# Side-chain changes in a minibinder against a DUF3253 protein

A tryptophan was the most distinctive residue of this site, a large aromatic ring on a mostly helical surface with many small alanine and threonine side chains. The target was a DUF3253 domain-containing protein from Acidobacteriaceae, and the design was a 69-residue minibinder.

Target sequence: MKREESTIRATILHLLKQRGEGKTICPSEVARAIAGDTRSDWEPWMEPIRNVAAGMADEGRLQITQRGHPVNAATAKGPIRLRLP

Starting binder: GPPFTPAEREVRENESGIVAAIALLRENGAEETPEGREILARVRELFREGNATADALLALVREWRELRQ

Predicted complex (target, then binder):
């Protein structure tokens, strides 16, 4: 597992645990936690985060939602939220 | 020096020590001051360089703890 992927996985789980059961986070929160608030630093993380989150959902370790409903990451258009299963 | 807090111990013992270090700093207000933001920048730089060892991370976490006093 690449260093970046393992960092993304751990950050997602940490933020969701901190936020509390039943709550969601968005991918940009994960990016900013890893890279800080400077846009050029965090923005390149957005695509890798979405890809890692989709993989975690395929493994049953994460749910991806839109407007409060579970969605398939491969078909979802627009902003998504991440939550614990 | 003072003994490790449970959170500092997690940085040393967790496979994802960088995540634990960033979380500890943020939870203790590092984003709220220029000094704390500098320490966070140093942690992130170590990560980008591939030099974010447990010892390096703990040194920065302890620096923040001293600055808070």
């Amino acid at each position: 597992m690449k260093r970046e992927e393992s960092t993304i996985r751990a950050t997602i789980l940490h933020l969701l645990k901190q936020r509390g059961e039943g709550k969601t986070i968005c991918p940009s929160e994960v990016a900013r936690a890893i890279a800080g608030d400077t846009r050029s630093d965090w923005e390149p993380w957005m695509e890798p985060i979405r890809n890692v989150a989709a993989g975690m959902a395929d493994e049953g370790r994460l749910q991806i939602t839109q407007r409060g409903h579970p969605v398939n990451a491969a078909t979802a258009k627009g902003p998504i939220r991440l939550r614990l299963p | 020096g003072p003994p490790f807090t449970p959170a500092e111990r997690e940085v040393r013992e967790n496979e994802s020590g960088i995540v634990a270090a960033i979380a500890l700093l943020r939870e203790n207000g590092a984003e709220e001051t220029p000094e704390g933001r500098e320490i966070l920048a140093r942690v992130r730089e170590l990560f980008r360089e591939g030099n974010a060892t447990a010892d390096a991370l703990l040194a920065l976490v302890r620096e923040w703890r001293e600055l808070r006093q």

All structures, and all verdicts on whether a change helped, hurt or preserved binding, were computed rather than measured. Each candidate was made from the incumbent, the best design so far, and every changed position belonged to the binder.

## Candidate 1: V to I at position 19

V19, in helix 2, rested against target T7 and A10. What isoleucine did, basically, was sharply reduce predicted binding. No reliable bound arrangement emerged, perhaps because this spot had no room for an extra carbon. The starting design remained the incumbent.

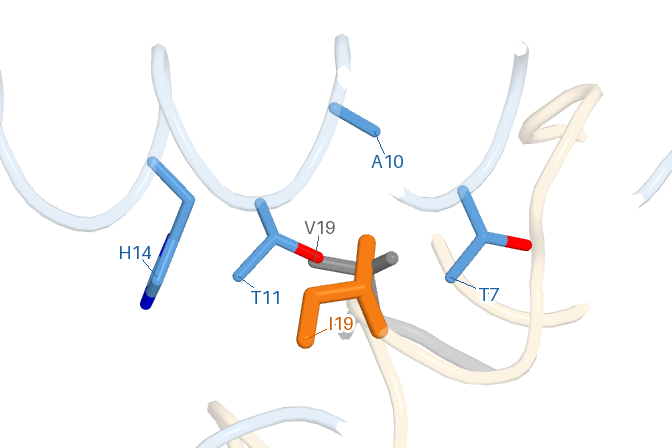
V to I at position 19, with the old side chain gray, the new one orange and target T7, A10, T11 and H14 blue. Dashes in these pictures mark polar contacts in a single prediction; some don't hold up in repeat predictions, and the text doesn't count them.

## Candidate 2: S to T at position 16, R to E at position 44

Loop residue S16 grazed target S6 and A10. R44, in helix 3, hydrogen-bonded to the target backbone at A33 and I34 and lay against A35 and G36. Status of the pair: predicted affinity greatly diminished versus the incumbent. The binder's placement became uncertain. Glutamate cannot donate hydrogen bonds to backbone carbonyls, a plausible cause, though it was not tested alone.

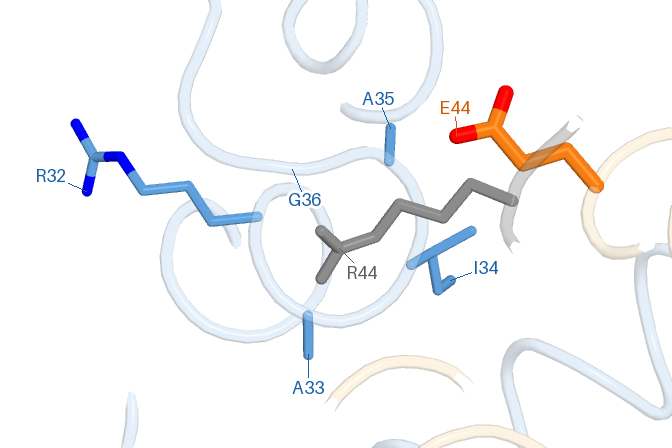
R to E at position 44, beside target R32 through G36.

## Candidate 3: S to H at position 16, R to F at position 44

Rings replaced the same lightly touching serine and backbone-binding arginine. Computational scoring placed this candidate far below the incumbent, without a dependable complex. Phenylalanine's lack of a hydrogen-bond donor may have mattered, as may histidine's bulk.

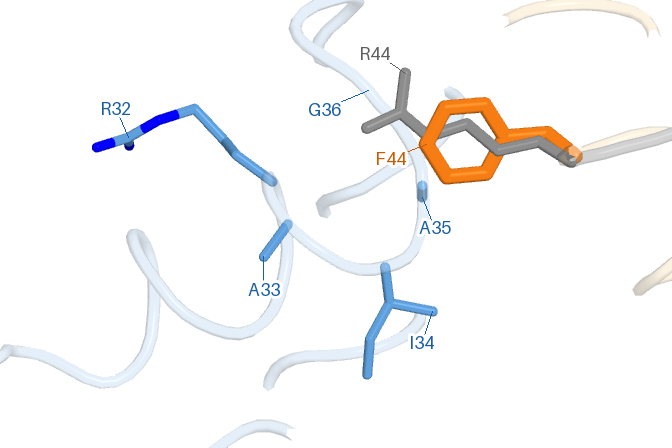
R to F at position 44, beside target R32 through G36.

## Candidate 4: R to H at position 44

Only the arginine that held target A33 and I34 changed here. Histidine likely disfavored complex formation, by a large computed margin. No trustworthy contacts could be read. Histidine can donate hydrogen bonds, but it is shorter and mostly neutral, probably a poor match for the carbonyls at the end of this target helix.

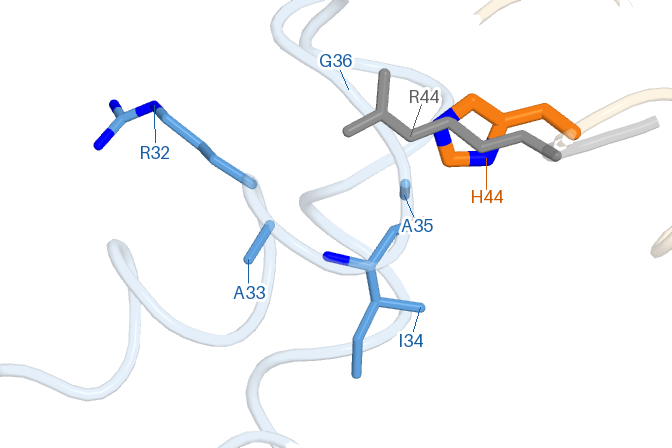
R to H at position 44, overlaid on the incumbent's pose near target R32 through G36.

## Candidate 5: V to D at position 19, I to L at position 22

V19 sat against target T7 and A10, while I22, a turn further along helix 2, brushed target A33 and I34. Basically, the pair cut predicted binding severely and left the docking unresolved. Burying aspartate's charge was a reasonable suspect, although the changes were not separated.

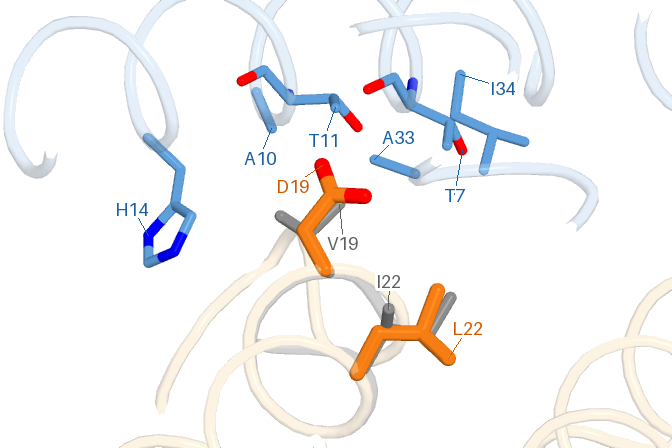
V to D at position 19 and I to L at position 22, overlaid on the incumbent's pose near target T7, A10, A33 and I34.

## Candidate 6: R to L at position 12, T to S at position 33

Neither the binder's R12, in helix 1, nor its loop residue T33 touched the target consistently. Status of these changes: predicted affinity fell far below the incumbent's. No convincing complex formed, and the contacts did not explain why.

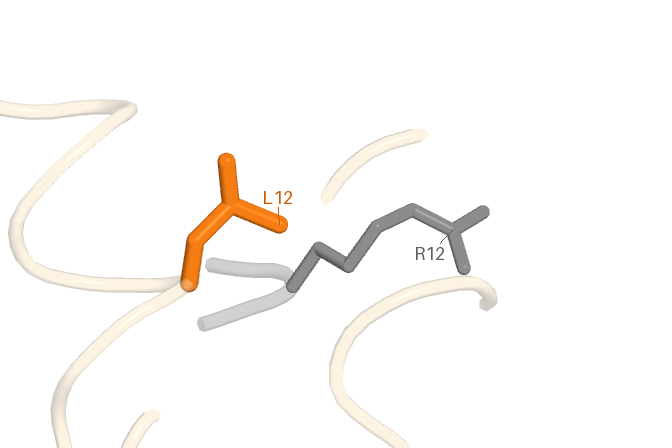
R to L at position 12, with no target residue close enough to draw.

## Candidate 7: R to F at position 26

R26, in helix 2, leaned on target A33. Scoring of phenylalanine put its expected binding far below the incumbent's. The bound geometry was uncertain, but a rigid ring may have fitted badly where a flexible, charged chain had lain.

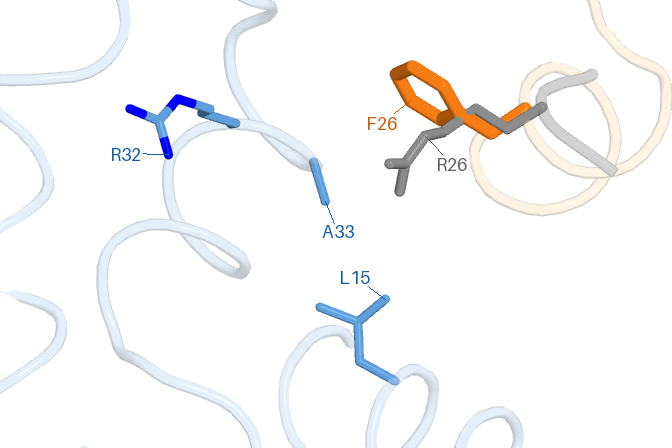
R to F at position 26, overlaid on the incumbent's pose near target L15, R32 and A33.

## Candidate 8: I to A at position 22, F to L at position 47

I22 skimmed target A33 and I34. F47, in helix 3, nestled against target R3, T7 and W45, with a backbone hydrogen bond to R3. The pair was predicted to disfavor complex formation strongly, and gave no reliable placement. Both side chains shrank, so lost packing at either could have contributed.

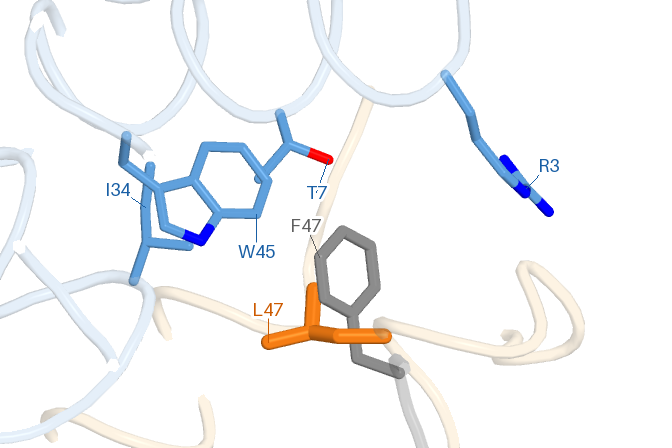
F to L at position 47, among target R3, T7, I34 and W45.

## Candidate 9: R to Y at position 44, F to E at position 47

These helix 3 residues had covered the target's A33 to G36 stretch and its R3, T7 and W45 patch, respectively. What replacing both did was reduce modelled binding drastically. No credible interface remained, possibly because tyrosine could not mimic arginine and glutamate made a poor packing partner for tryptophan.

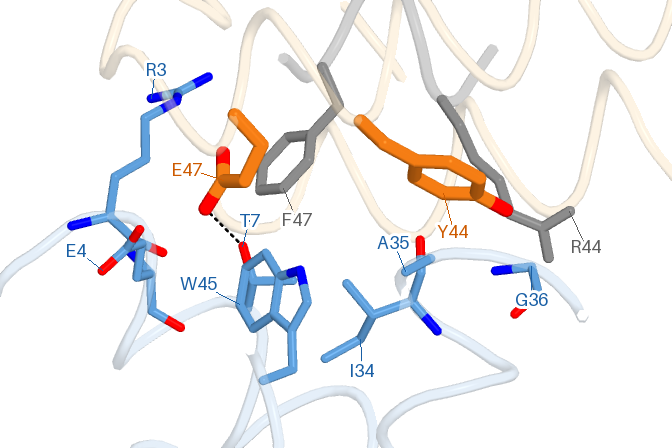
R to Y at position 44 and F to E at position 47, near target R3, T7, I34, G36 and W45.

## Candidate 10: R to T at position 44, F to N at position 47

Small polar residues replaced the arginine on the target backbone and the ring against target W45. Status: computed affinity much diminished versus the incumbent, with no settled binding mode. Threonine presumably lacked the reach and asparagine the nonpolar surface, though their shares were unknown.

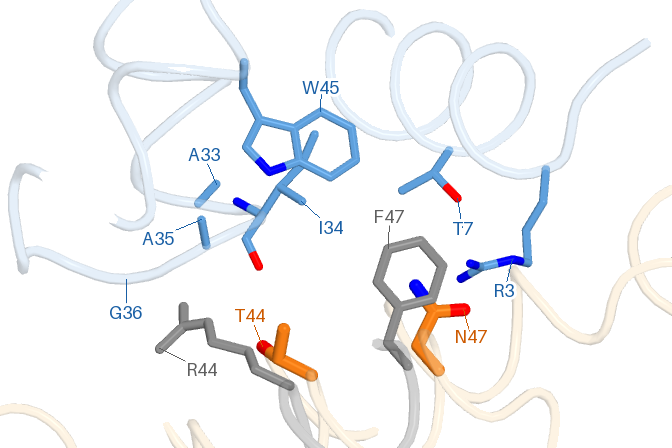
R to T at position 44 and F to N at position 47, overlaid on the incumbent's pose near target R3, T7, A33, I34 and W45.

## Candidate 11: R to Q at position 26, R to K at position 44

R26 had rested on target A33, and R44 had bonded to the backbone there and at I34. The calculation placed this pair far below the incumbent, with no dependable contacts. Lysine kept the charge but lacked arginine's broad hydrogen-bonding head, which may have mattered; the glutamine could also have been responsible.

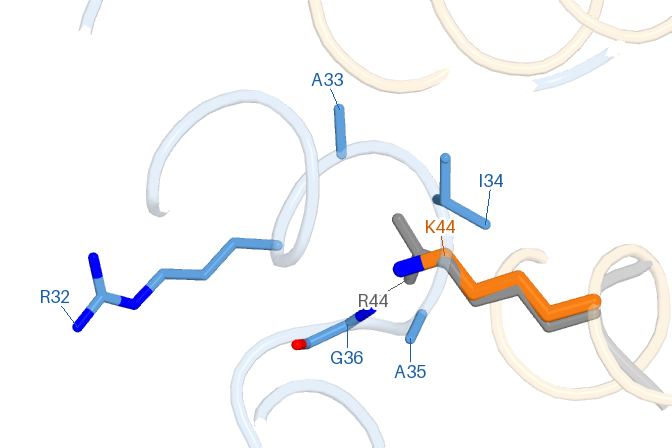
R to K at position 44, overlaid on the incumbent's pose near target R32 through G36.

## Candidate 12: E to S at position 27, R to W at position 44

E27, in helix 2, hydrogen-bonded to target Q18, while R44 engaged target A33 through G36. Together the changes likely disfavored complex formation, with a large predicted loss. The binder found no clear seat. Tryptophan probably could not reproduce arginine's bonding, and serine may have fallen short of Q18.

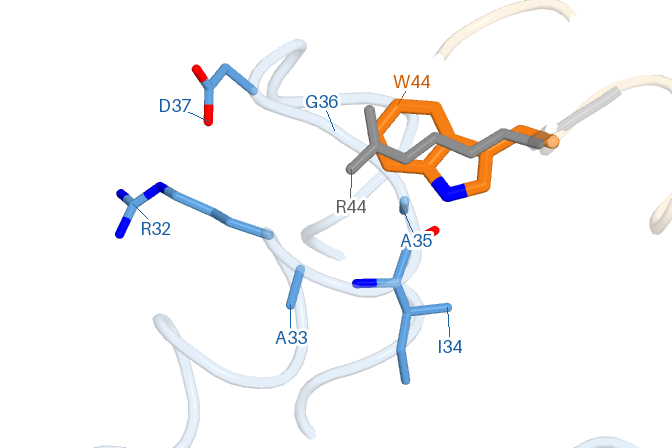
R to W at position 44, overlaid on the incumbent's pose near target R32 through D37.

## Candidate 13: I to F at position 18, I to L at position 22

Both helix 2 isoleucines made only glancing contact, I18 with target T7 and I22 with target A33 and I34. What the pair did, basically, was boost predicted binding, and it became the incumbent.

F18 now packed against T7, while L22 stayed marginal. Elsewhere, binder R26 gained a hydrogen bond to the target's A33 backbone, and binder E31 no longer sat near the like charge of target D37. Better packing and a subtle resettling may both have helped, but neither change was isolated.

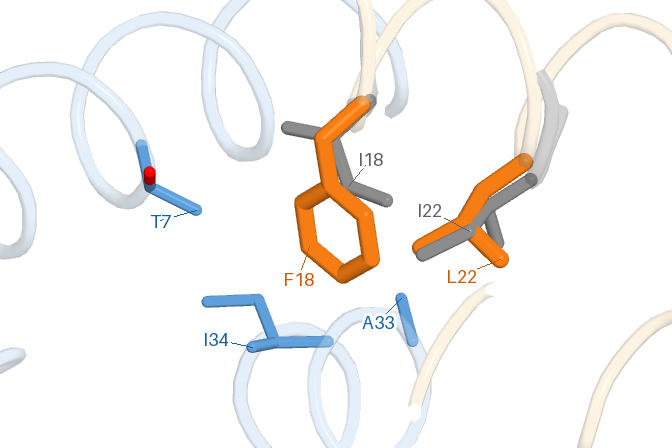
I to F at position 18 and I to L at position 22, beside target T7, A33 and I34.

## Candidate 14: E to N at position 27

In the new incumbent, E27 only brushed target H14 and Q18. Status of asparagine: predicted affinity roughly retained. N27 hydrogen-bonded to Q18, but such a bond may gain little when it merely replaces bonds to water. The change was not carried forward.

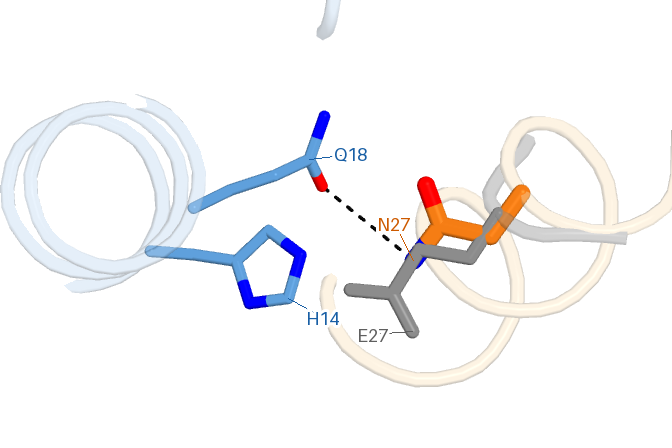
E to N at position 27, beside target H14 and Q18.

## Candidate 15: F to L at position 18

F18 lay against target T7. Scoring of leucine placed its predicted binding far below the incumbent's, with no well-defined complex. Since L22 was still present, this showed that position 18 mattered in this background, probably because the ring covered T7 better than a smaller, branched chain.

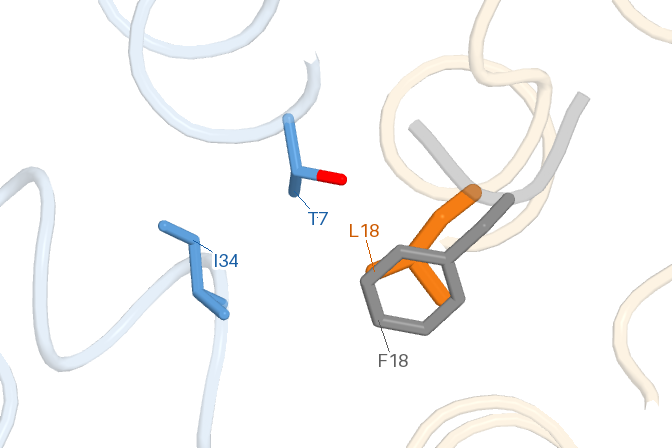
F to L at position 18, beside target T7 and I34.

## Candidate 16: R to P at position 44, F to Q at position 47

R44 still held the target backbone at A33 and I34, and F47 still met target R3, T7 and W45. The pair was expected to disfavor complex formation heavily, and its interface could not be modelled reliably. Proline may have distorted helix 3 besides removing arginine's bonds, while glutamine gave up the ring.

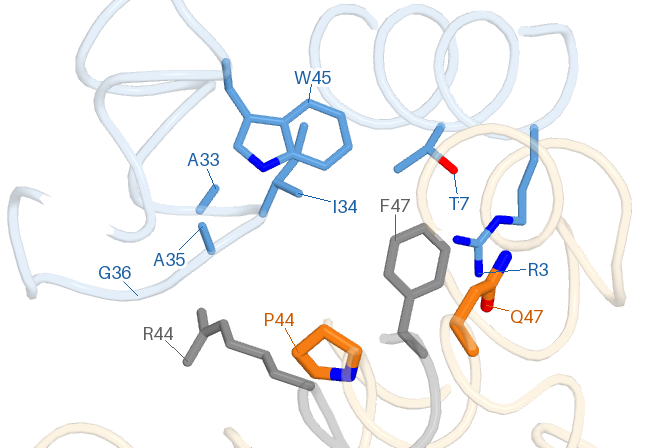
R to P at position 44 and F to Q at position 47, overlaid on the incumbent's pose near target R3, T7, A33, I34 and W45.

## Candidate 17: F to Y at position 47

This change added a hydroxyl to the ring lying against target R3, T7 and W45. Basically, it boosted predicted binding greatly, making this candidate the incumbent. Y47 kept the packing and the backbone hydrogen bond to R3, and added a hydrogen bond to T7. The likely advantage was pairing with threonine's hydroxyl without sacrificing aromatic surface.

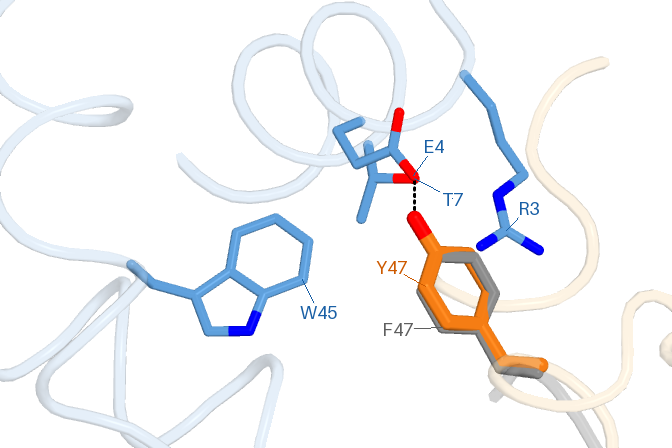
F to Y at position 47, among target R3, E4, T7 and W45.

## Candidate 18: F to E at position 18, Y to F at position 47

Both rings touched target T7, and Y47 also hydrogen-bonded to it. Status of the pair: modelled affinity greatly diminished versus the incumbent, with no reliable docking. Returning to phenylalanine undid the preceding change, and a charge in place of F18 may have added to the cost.

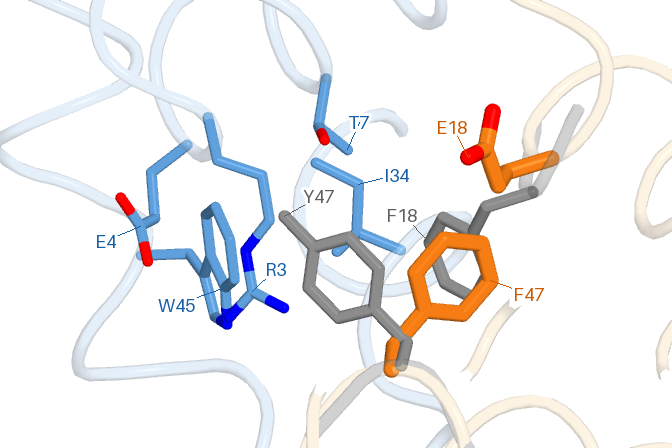
F to E at position 18 and Y to F at position 47, overlaid on the incumbent's pose near target R3, T7, I34 and W45.

## What this target wanted from a binder

Candidate 17 was the best overall, with a confidently modelled interface and predicted binding far better than the start's. It carried I to F at position 18, I to L at position 22 and F to Y at position 47.

Final binder: GPPFTPAEREVRENESGFVAALALLRENGAEETPEGREILARVRELYREGNATADALLALVREWRELRQ

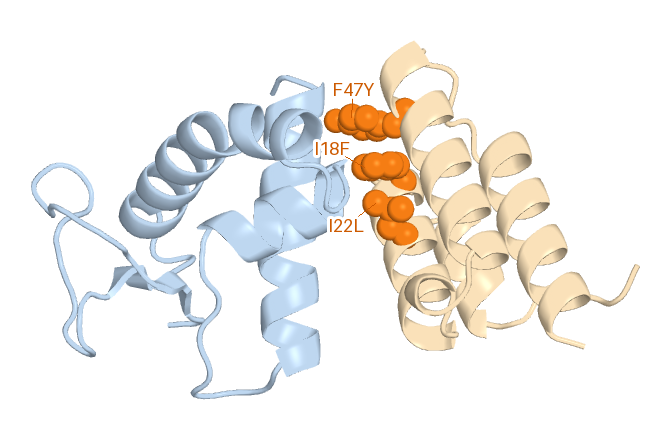
The whole final complex, with the target pale blue, the binder pale orange and side chains that differ from the start as orange spheres.

On helix 3, the predictions favored tyrosine at position 47, packing against target R3, T7 and W45 while hydrogen-bonding to T7. They also favored arginine at position 44, reaching the target backbone at A33 and I34. Every candidate lacking that arginine fared far worse, although only histidine was tested alone.

On helix 2, they favored phenylalanine at position 18 against target T7, a compact valine at 19 against T7 and A10, and arginine at 26 bonding to the A33 backbone. Binder A23 rested on target H14 but was never varied. L22's own contribution stayed unknown, and position 27 accepted either glutamate or asparagine.

The predictions argued against leucine at 18, even slightly more bulk at 19 and phenylalanine at 26. Paired changes also cast doubt on acidic residues at 18 or 19 and on nonaromatic residues at 47.